The target is a Roadblock/LAMTOR2 domain-containing protein from Nitrososphaerota.

Target sequence: MADIQTPSPELQSLLEEVIRVSRGSVEVAIVSKPDGTPVAQVNASSVGAEYLGAAISAISGVVSSILEVMHIGDYRRIVVELDGKRYLFIFQYRGDVVALITKLNPNLGFVNLLLDLYFKEEETIEEL

Starting binder: HSEKEEKAEFVKELADEFIAEIKELAQKIKEEEENNPNGDGNSPKMKKLMKELRELVKTALGTIIKLFQEGLNAFEEEEEEEEEEEKKKKKH

The two are predicted to dock like this:
Amino acid sequence: MADIQTPSPELQSLLEEVIRVSRGSVEVAIVSKPDGTPVAQVNASSVGAEYLGAAISAISGVVSSILEVMHIGDYRRIVVELDGKRYLFIFQYRGDVVALITKLNPNLGFVNLLLDLYFKEEETIEEL
Amino acid sequence: HSEKEEKAEFVKELADEFIAEIKELAQKIKEEEENNPNGDGNSPKMKKLMKELRELVKTALGTIIKLFQEGLNAFEEEEEEEEEEEKKKKKH
């Protein structure tokens, strides 16, 4: 699709693996550029990914803007509790905004562990 | 086609507007800091600006997250309906 960016095969496989290993805890993955341009999706239509990607990039942009104003740096992970204790996880990976949407009432510790394992922050050592 | 493109554009434009407002308010805060270099940041004007920023961010995130939730619900309902119709089409 010349008008839509194609995700790297590595990113697509990573998202699919996280969802599979989560055994239903992570239901949907959406990736967008900071400007809202859709990059990838798993378990979502391209139409849904376009709209939801714009929304996750918007959340990311607002949070980043306030943190910049406050001179705190940038966020590492945003977690939003949605209706019914479904959760939206937003984080940045290699310049993209990644969102994961959980099932109802997931084990949050398990989801966070999956994120730590699959989306490592290779530069975190320097922050200490 | 134009309806779904409009929804995505609306969210992007709304986010851009919120971010622009945040940056404008941040500029006012920066100017207040520069105009009072010996100040401690507790002036009534600074406190008002920080309160305005807090309220703006709450409104921005509250609005966008609500739009995200509503969109997610709507698109999942549409996907369920389309999957049922596709199953019927794939049967003989």
């Amino acid at each position: 699709m010349a008008d839509i960016q194609t995700p790297s095969p590595e990113l697509q496989s990573l998202l699919e693996e996280v969802i599979r290993v989560s055994r239903g805890s992570v239901e949907v993955a959406i990736v967008s550029k900071p400007d809202g341009t859709p990059v990838a999706q798993v378990n979502a239509s391209s139409v849904g990914a376009e709209y939801l990607g714009a929304a996750i990039s918007a959340i990311s942009g607002v949070v980043s803007s306030i943190l910049e104003v406050m001179h705190i740096g940038d966020y590492r992970r945003i977690v939003v509790e949605l209706d019914g204790k479904r959760y939206l996880f937003i984080f940045q990976y290699r310049g993209d905004v990644v969102a994961l949407i959980t099932k109802l009432n997931p084990n949050l510790g398990f989801v966070n562990l999956l994120l730590d394992l699959y989306f490592k922050e290779e530069e975190t050592i320097e922050e200490l | 086609h134009s309806e779904k493109e409009e929804k995505a554009e609306f969210v992007k434009e709304l986010a851009d507007e919120f971010i622009a407002e945040i940056k404008e308010l941040a500029q006012k805060i920066k100017e207040e800091e520069e105009n009072n270099p010996n100040g401690d940041g507790n002036s009534p004007k600074m406190k008002k600006l920080m309160k305005e920023l807090r309220e703006l961010v709450k409104t921005a995130l509250g609005t966008i997250i609500k739009l995200f939730q509503e969109g997610l619900n709507a698109f999942e309902e549409e996907e369920e309906e389309e999957e049922e119709e596709e199953k019927k089409k794939k049967k003989h």

All structures and outcomes here are computed predictions, and none has been confirmed by experiment.

## Trial 1

Q: What do the binder edits Ile64Thr and Gly71Asp do?

A: They are predicted to weaken binding, so the start remains the working design. Ile64, in the binder's second helix, packs against target Ala55, Ala58 and Ile59, whereas the smaller, polar threonine only grazes Ile59 and Val62. Asp71 adds contact with target Tyr51, but the lost hydrophobic packing may matter more.

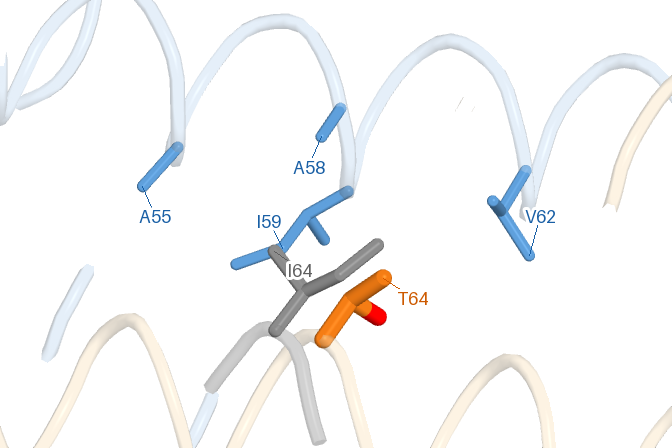
Ile64Thr beside target Ala55, Ala58, Ile59 and Val62, with the old side chain gray, the new one orange and target residues blue. Only one of the repeated predictions is pictured each time, with dashes for its possible hydrogen bonds; the text follows the consensus of the predictions, so the two can differ.

## Trial 2

Q: How do Lys7Glu and Glu79Phe fare?

A: The pair outperforms in silico and joins the working design. Position 7, in the first helix, rests on target Tyr51 either way. Glu79 hardly reaches target Ser45, while Phe79 lies against the loop of Asn43, Ala44 and Ser45. The ring's broad surface is the likelier source of the gain, though neither edit is tested alone.

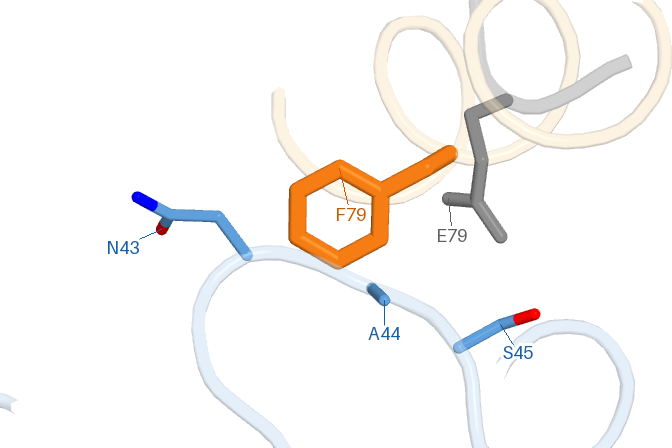
Glu79Phe beside target Asn43, Ala44 and Ser45.

## Trial 3

Q: What follows from Ala26Phe with Ile64Lys?

A: Binding is predicted to weaken sharply, and both are dropped. The model cannot place this binder reliably. Lysine would bring a charge to the nonpolar patch around target Ile59, and phenylalanine may be too large where Ala26 meets target Val69.

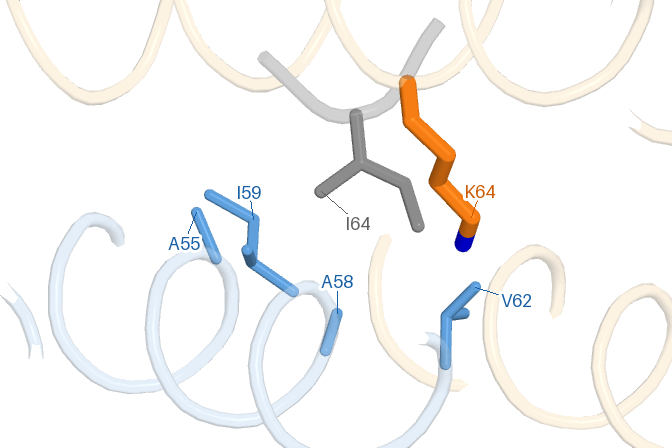
Ile64Lys, laid onto the earlier design's pose, near target Ala55, Ala58, Ile59 and Val62.

## Trial 4

Q: What is the effect of Ala15Arg and Lys23His?

A: They are predicted to strengthen binding, and both are kept. Ala15 touches only target Ala58. Arginine retains that contact and reaches farther, hydrogen bonding to target Ser57 and the backbone of Asp35. His23, like the lysine before it, only brushes the target, while binder Ile22 gains target Val69. The new hydrogen bonds plausibly explain much of the improvement.

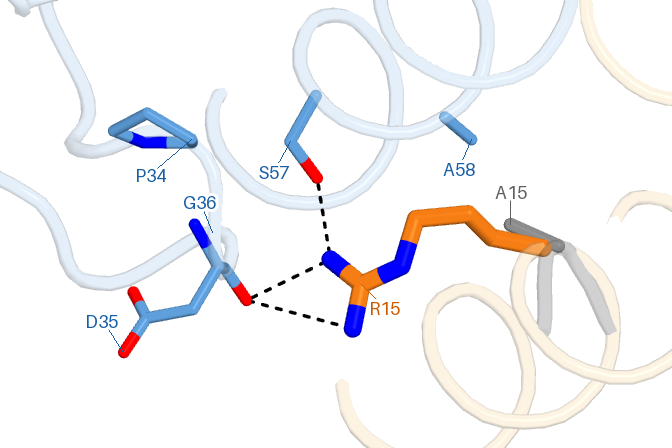
Ala15Arg among target Pro34, Asp35, Gly36, Ser57 and Ala58.

## Trial 5

Q: How does the design respond to Ala26Leu and Glu70Lys?

A: It underperforms badly in silico, so neither stays. Leu26 still meets target Val69, but binder Ile22 loses that residue, Ile19 loses target Ser65, and Phe75 shifts off target Tyr51. Position 70 has no stable contact either way, suggesting that leucine's bulk displaces the first helix.

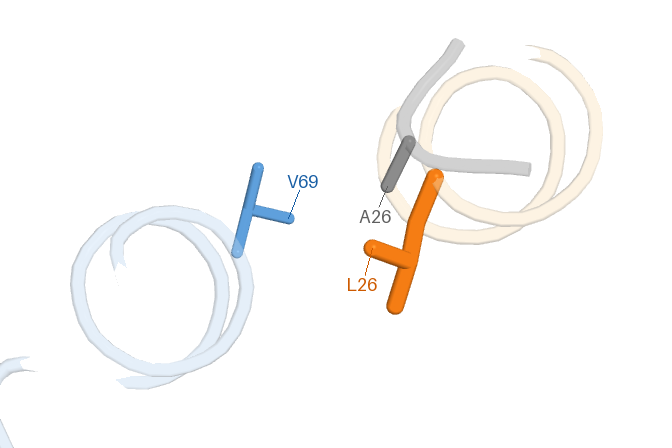
Ala26Leu beside target Val69.

## Trial 6

Q: What about Ala26Leu with Glu85Arg?

A: Predicted binding weakens greatly, and the pair is discarded. Neither residue at position 85 engages the target steadily. Leu26 touches target Val69, while binder Ile19 and Ile22 again lose target Ser65 and Val69, respectively. The same losses with a different partner edit suggest that position 26 needs a small side chain.

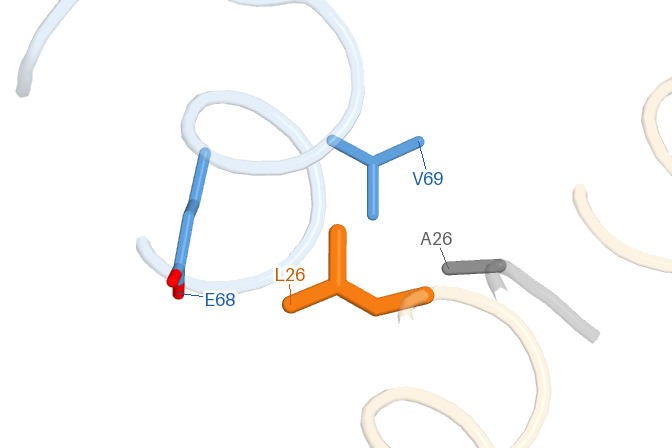
Ala26Leu near target Glu68 and Val69.

## Trial 7

Q: What happens with Glu70Lys and Phe75Ile?

A: Predicted binding is essentially unchanged, and the working design stands. Ile75 keeps target Gly48 and trades Tyr51 for Ala44 and Leu52, while binder Leu72 loses Leu52. One hydrophobic arrangement seems as good as the other. Lys70 still has no lasting contact, which further implicates Leu26 in trial 5.

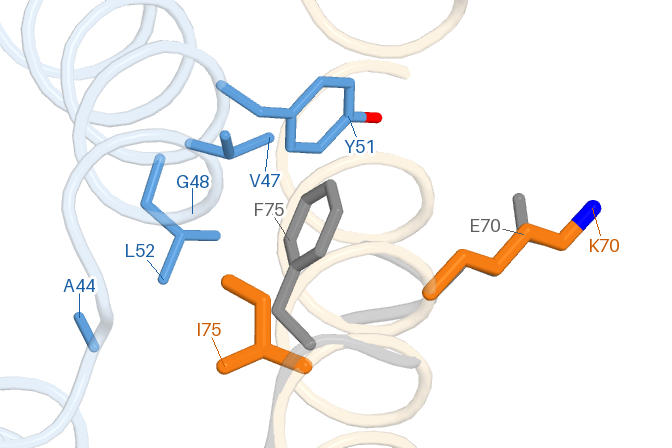
Phe75Ile and Glu70Lys, with target Ala44, Val47, Gly48, Tyr51 and Leu52.

## Trial 8

Q: How do Leu67Glu and Phe79Trp compare with the working design?

A: They underperform in silico and are set aside. Glu67 keeps the backbone hydrogen bond to target Tyr51 and adds another bond to it. Trp79, however, only skims target Asn43 and gives up Ala44 and Ser45. The larger ring may fit this loop poorly, though the new charge at 67 could also carry a cost.

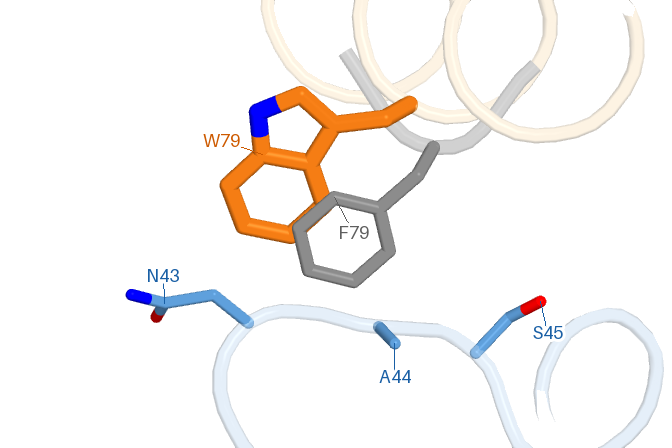
Phe79Trp near target Asn43, Ala44 and Ser45.

## Trial 9

Q: What comes of Phe68His with Gln69Lys?

A: A large weakening of binding is predicted, and neither is adopted. No dependable complex emerges. Phe68 fills a hydrophobic pocket of target Leu52, Ala55, Ile56, Leu82, Leu88 and Ile101, which probably suits polar histidine poorly. Replacing Gln69 also removes the amide that hydrogen bonds to the backbone of target Asp83.

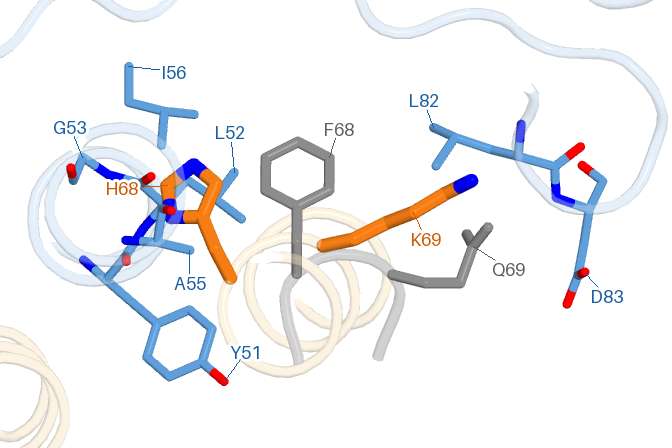
Phe68His and Gln69Lys, laid onto the earlier design's pose, near target Leu52, Ala55, Ile56, Leu82 and Asp83.

## Trial 10

Q: Where do Phe68Asn and Leu72Phe lead?

A: The variant underperforms severely in silico and is dropped. Its placement is too uncertain to read contacts from. Small, polar asparagine would leave the Phe68 pocket underfilled, and a ring at 72 may crowd target Leu52 and Ile101, where leucine sits.

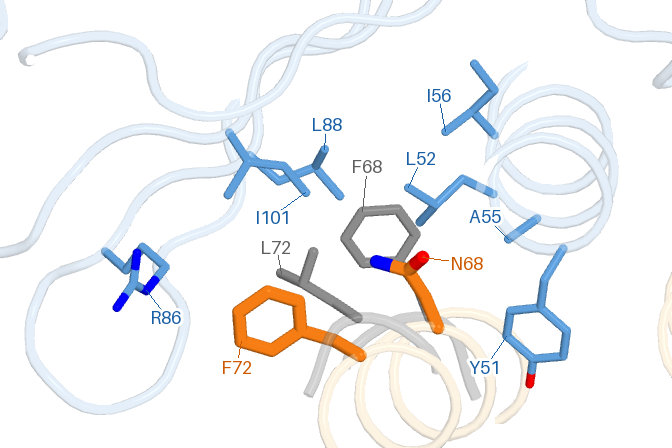
Phe68Asn and Leu72Phe, with target Leu52, Ala55, Ile56, Leu88 and Ile101.

## Trial 11

Q: What do Lys12Arg and Phe18Tyr change?

A: Predicted binding holds about level, so neither is carried forward. Arg12 keeps target Ala54 but loses Gly36, and either ring at 18 just grazes target Val62. These conservative swaps appear to add nothing useful.

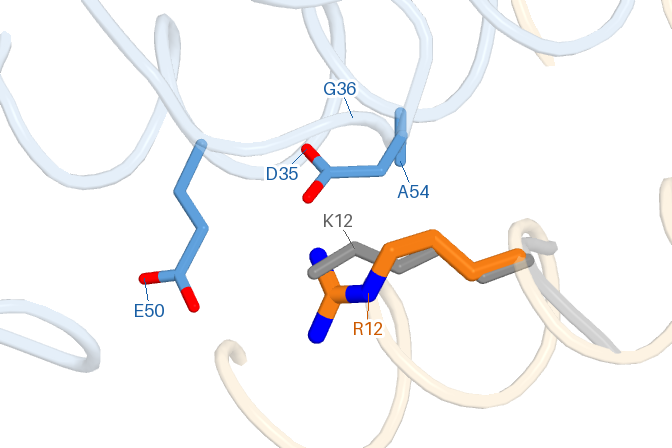
Lys12Arg near target Asp35, Gly36, Glu50 and Ala54.

## Trial 12

Q: How do Glu7Val and Phe68Tyr perform?

A: They are predicted to weaken binding greatly and are rejected. The model finds no trustworthy arrangement. Valine replaces a side chain resting on target Tyr51, and tyrosine adds a hydroxyl that the nonpolar pocket may be unable to accommodate. Every replacement of Phe68 has fared this way, which points to that position, although each came with a second edit.

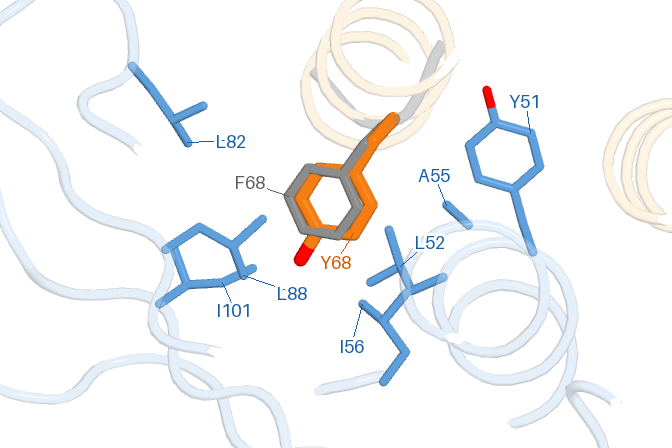
Phe68Tyr among target Leu52, Ala55, Ile56, Leu82, Leu88 and Ile101.

## Trial 13

Q: What results from Ile22Tyr and Leu61Phe?

A: In silico the pair underperforms by a wide margin, leaving the working design intact. Tyr22 keeps target Val69 and trades Ser65 for Ile66, which Phe61 also reaches alongside Val62 and Val63. Elsewhere, binder Ile19, Ile65 and Gln69 lose packing against target Val62, Ile59 and Asp83, respectively. The bulkier rings may prop the helices away from the target.

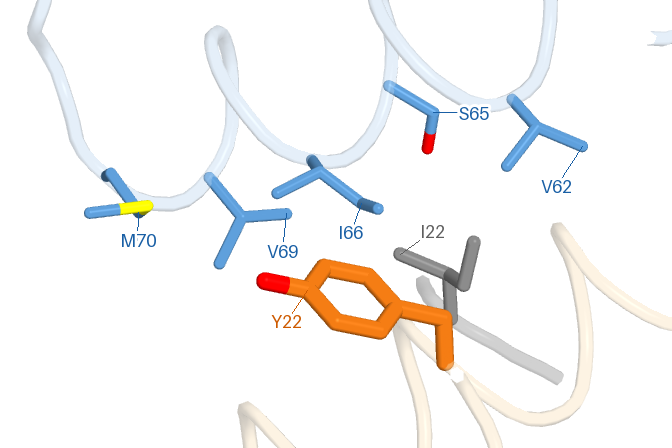
Ile22Tyr near target Val62, Ser65, Ile66, Val69 and Met70.

## Trial 14

Q: What is the outcome of Arg15Leu with Gln69Lys?

A: Binding is predicted to weaken steeply, and both are discarded. No reliable binding geometry appears. Leucine cannot make arginine's hydrogen bonds to target Asp35 and Ser57, but the earlier Ala15 designs docked without them. Lys69, shared with trial 9, is therefore also suspect.

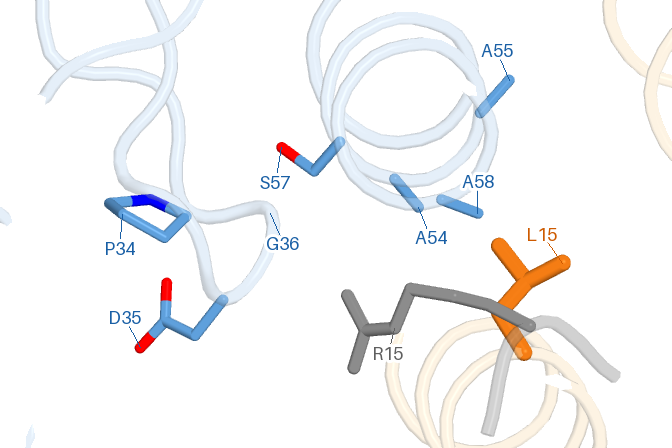
Arg15Leu near target Asp35, Gly36, Ala54, Ser57 and Ala58.

## Trial 15

Q: How do Gln69Thr and Phe79Tyr turn out?

A: They roughly match the working design in silico and are not kept. Tyr79 covers the same target loop as phenylalanine. Thr69 loses the hydrogen bond to target Asp83 and only brushes Leu82, while binder Phe75 gains target Val47. That bond thus seems dispensable, and any harm from Lys69 may come from its length or charge.

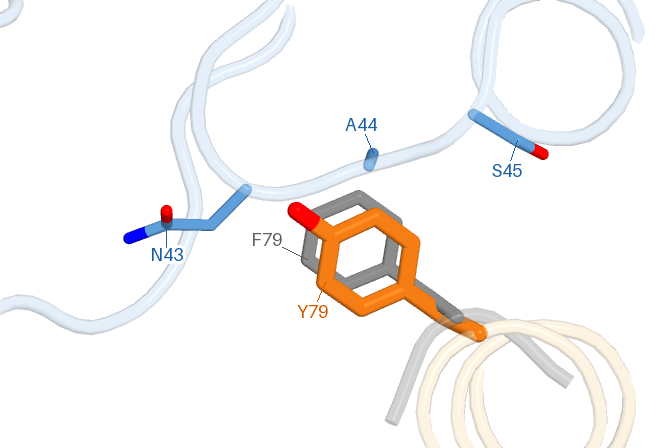
Phe79Tyr beside target Asn43, Ala44 and Ser45.

## Trial 16

Q: What do Glu5Arg and Val11Leu do?

A: Predicted binding barely moves, so the working design is retained. Arg5 turns a like-charge encounter with target Glu50 into a salt bridge, and Leu11 meets target Tyr51, Ala54 and Ala55 just as valine does. The contacts do not explain why the better charge pairing brings no gain.

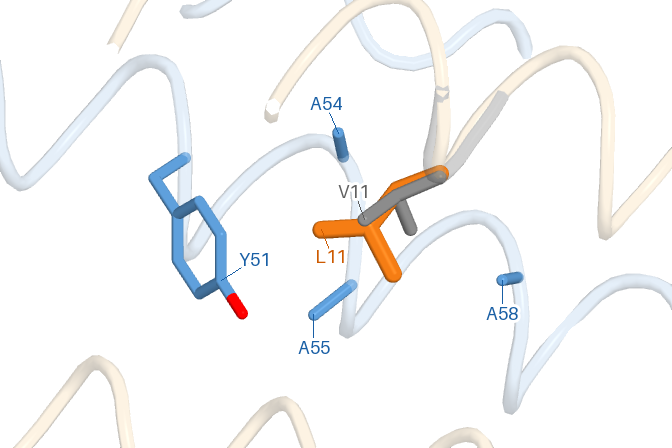
Val11Leu near target Tyr51, Ala54, Ala55 and Ala58.

## What this target wants

The best design comes from trial 4 and carries Lys7Glu, Ala15Arg, Lys23His and Glu79Phe. It far outperforms the start in silico, with a confidently modelled interface.

Final binder: HSEKEEEAEFVKELRDEFIAEIHELAQKIKEEEENNPNGDGNSPKMKKLMKELRELVKTALGTIIKLFQEGLNAFEEEFEEEEEEEKKKKKH

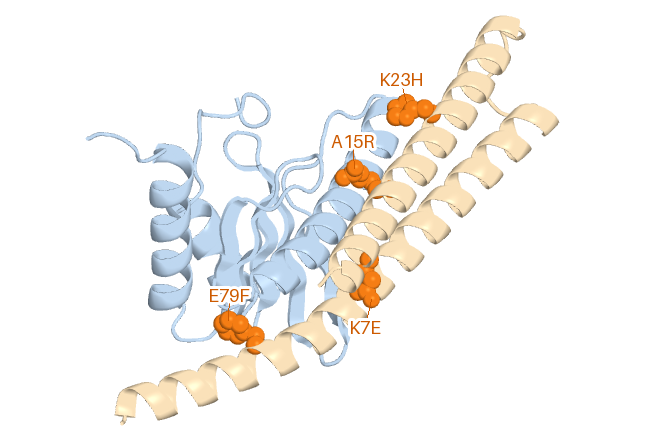
The final complex, with the target pale blue, the binder pale orange and side chains that differ from the start as orange spheres.

The predictions favor a hydrophobic core: binder Phe68 in the pocket between target Leu52 and Ile101, Ile64 against target Ala58 and Ile59, and aliphatic residues at 19, 22, 61 and 72. At the edges they favor Arg15 hydrogen bonding to target Asp35 and Ser57, phenylalanine or tyrosine at 79 on the target's Asn43 to Ser45 loop, and a small alanine at 26 facing target Val69. Positions 11 and 75 appear to tolerate other hydrophobic side chains.

They disfavor polar groups at binder positions 64 and 68, extra bulk at 26, rings at 22 and 61 together, and possibly Lys69 and Trp79. Because the edits came in pairs, each single-position preference remains an inference.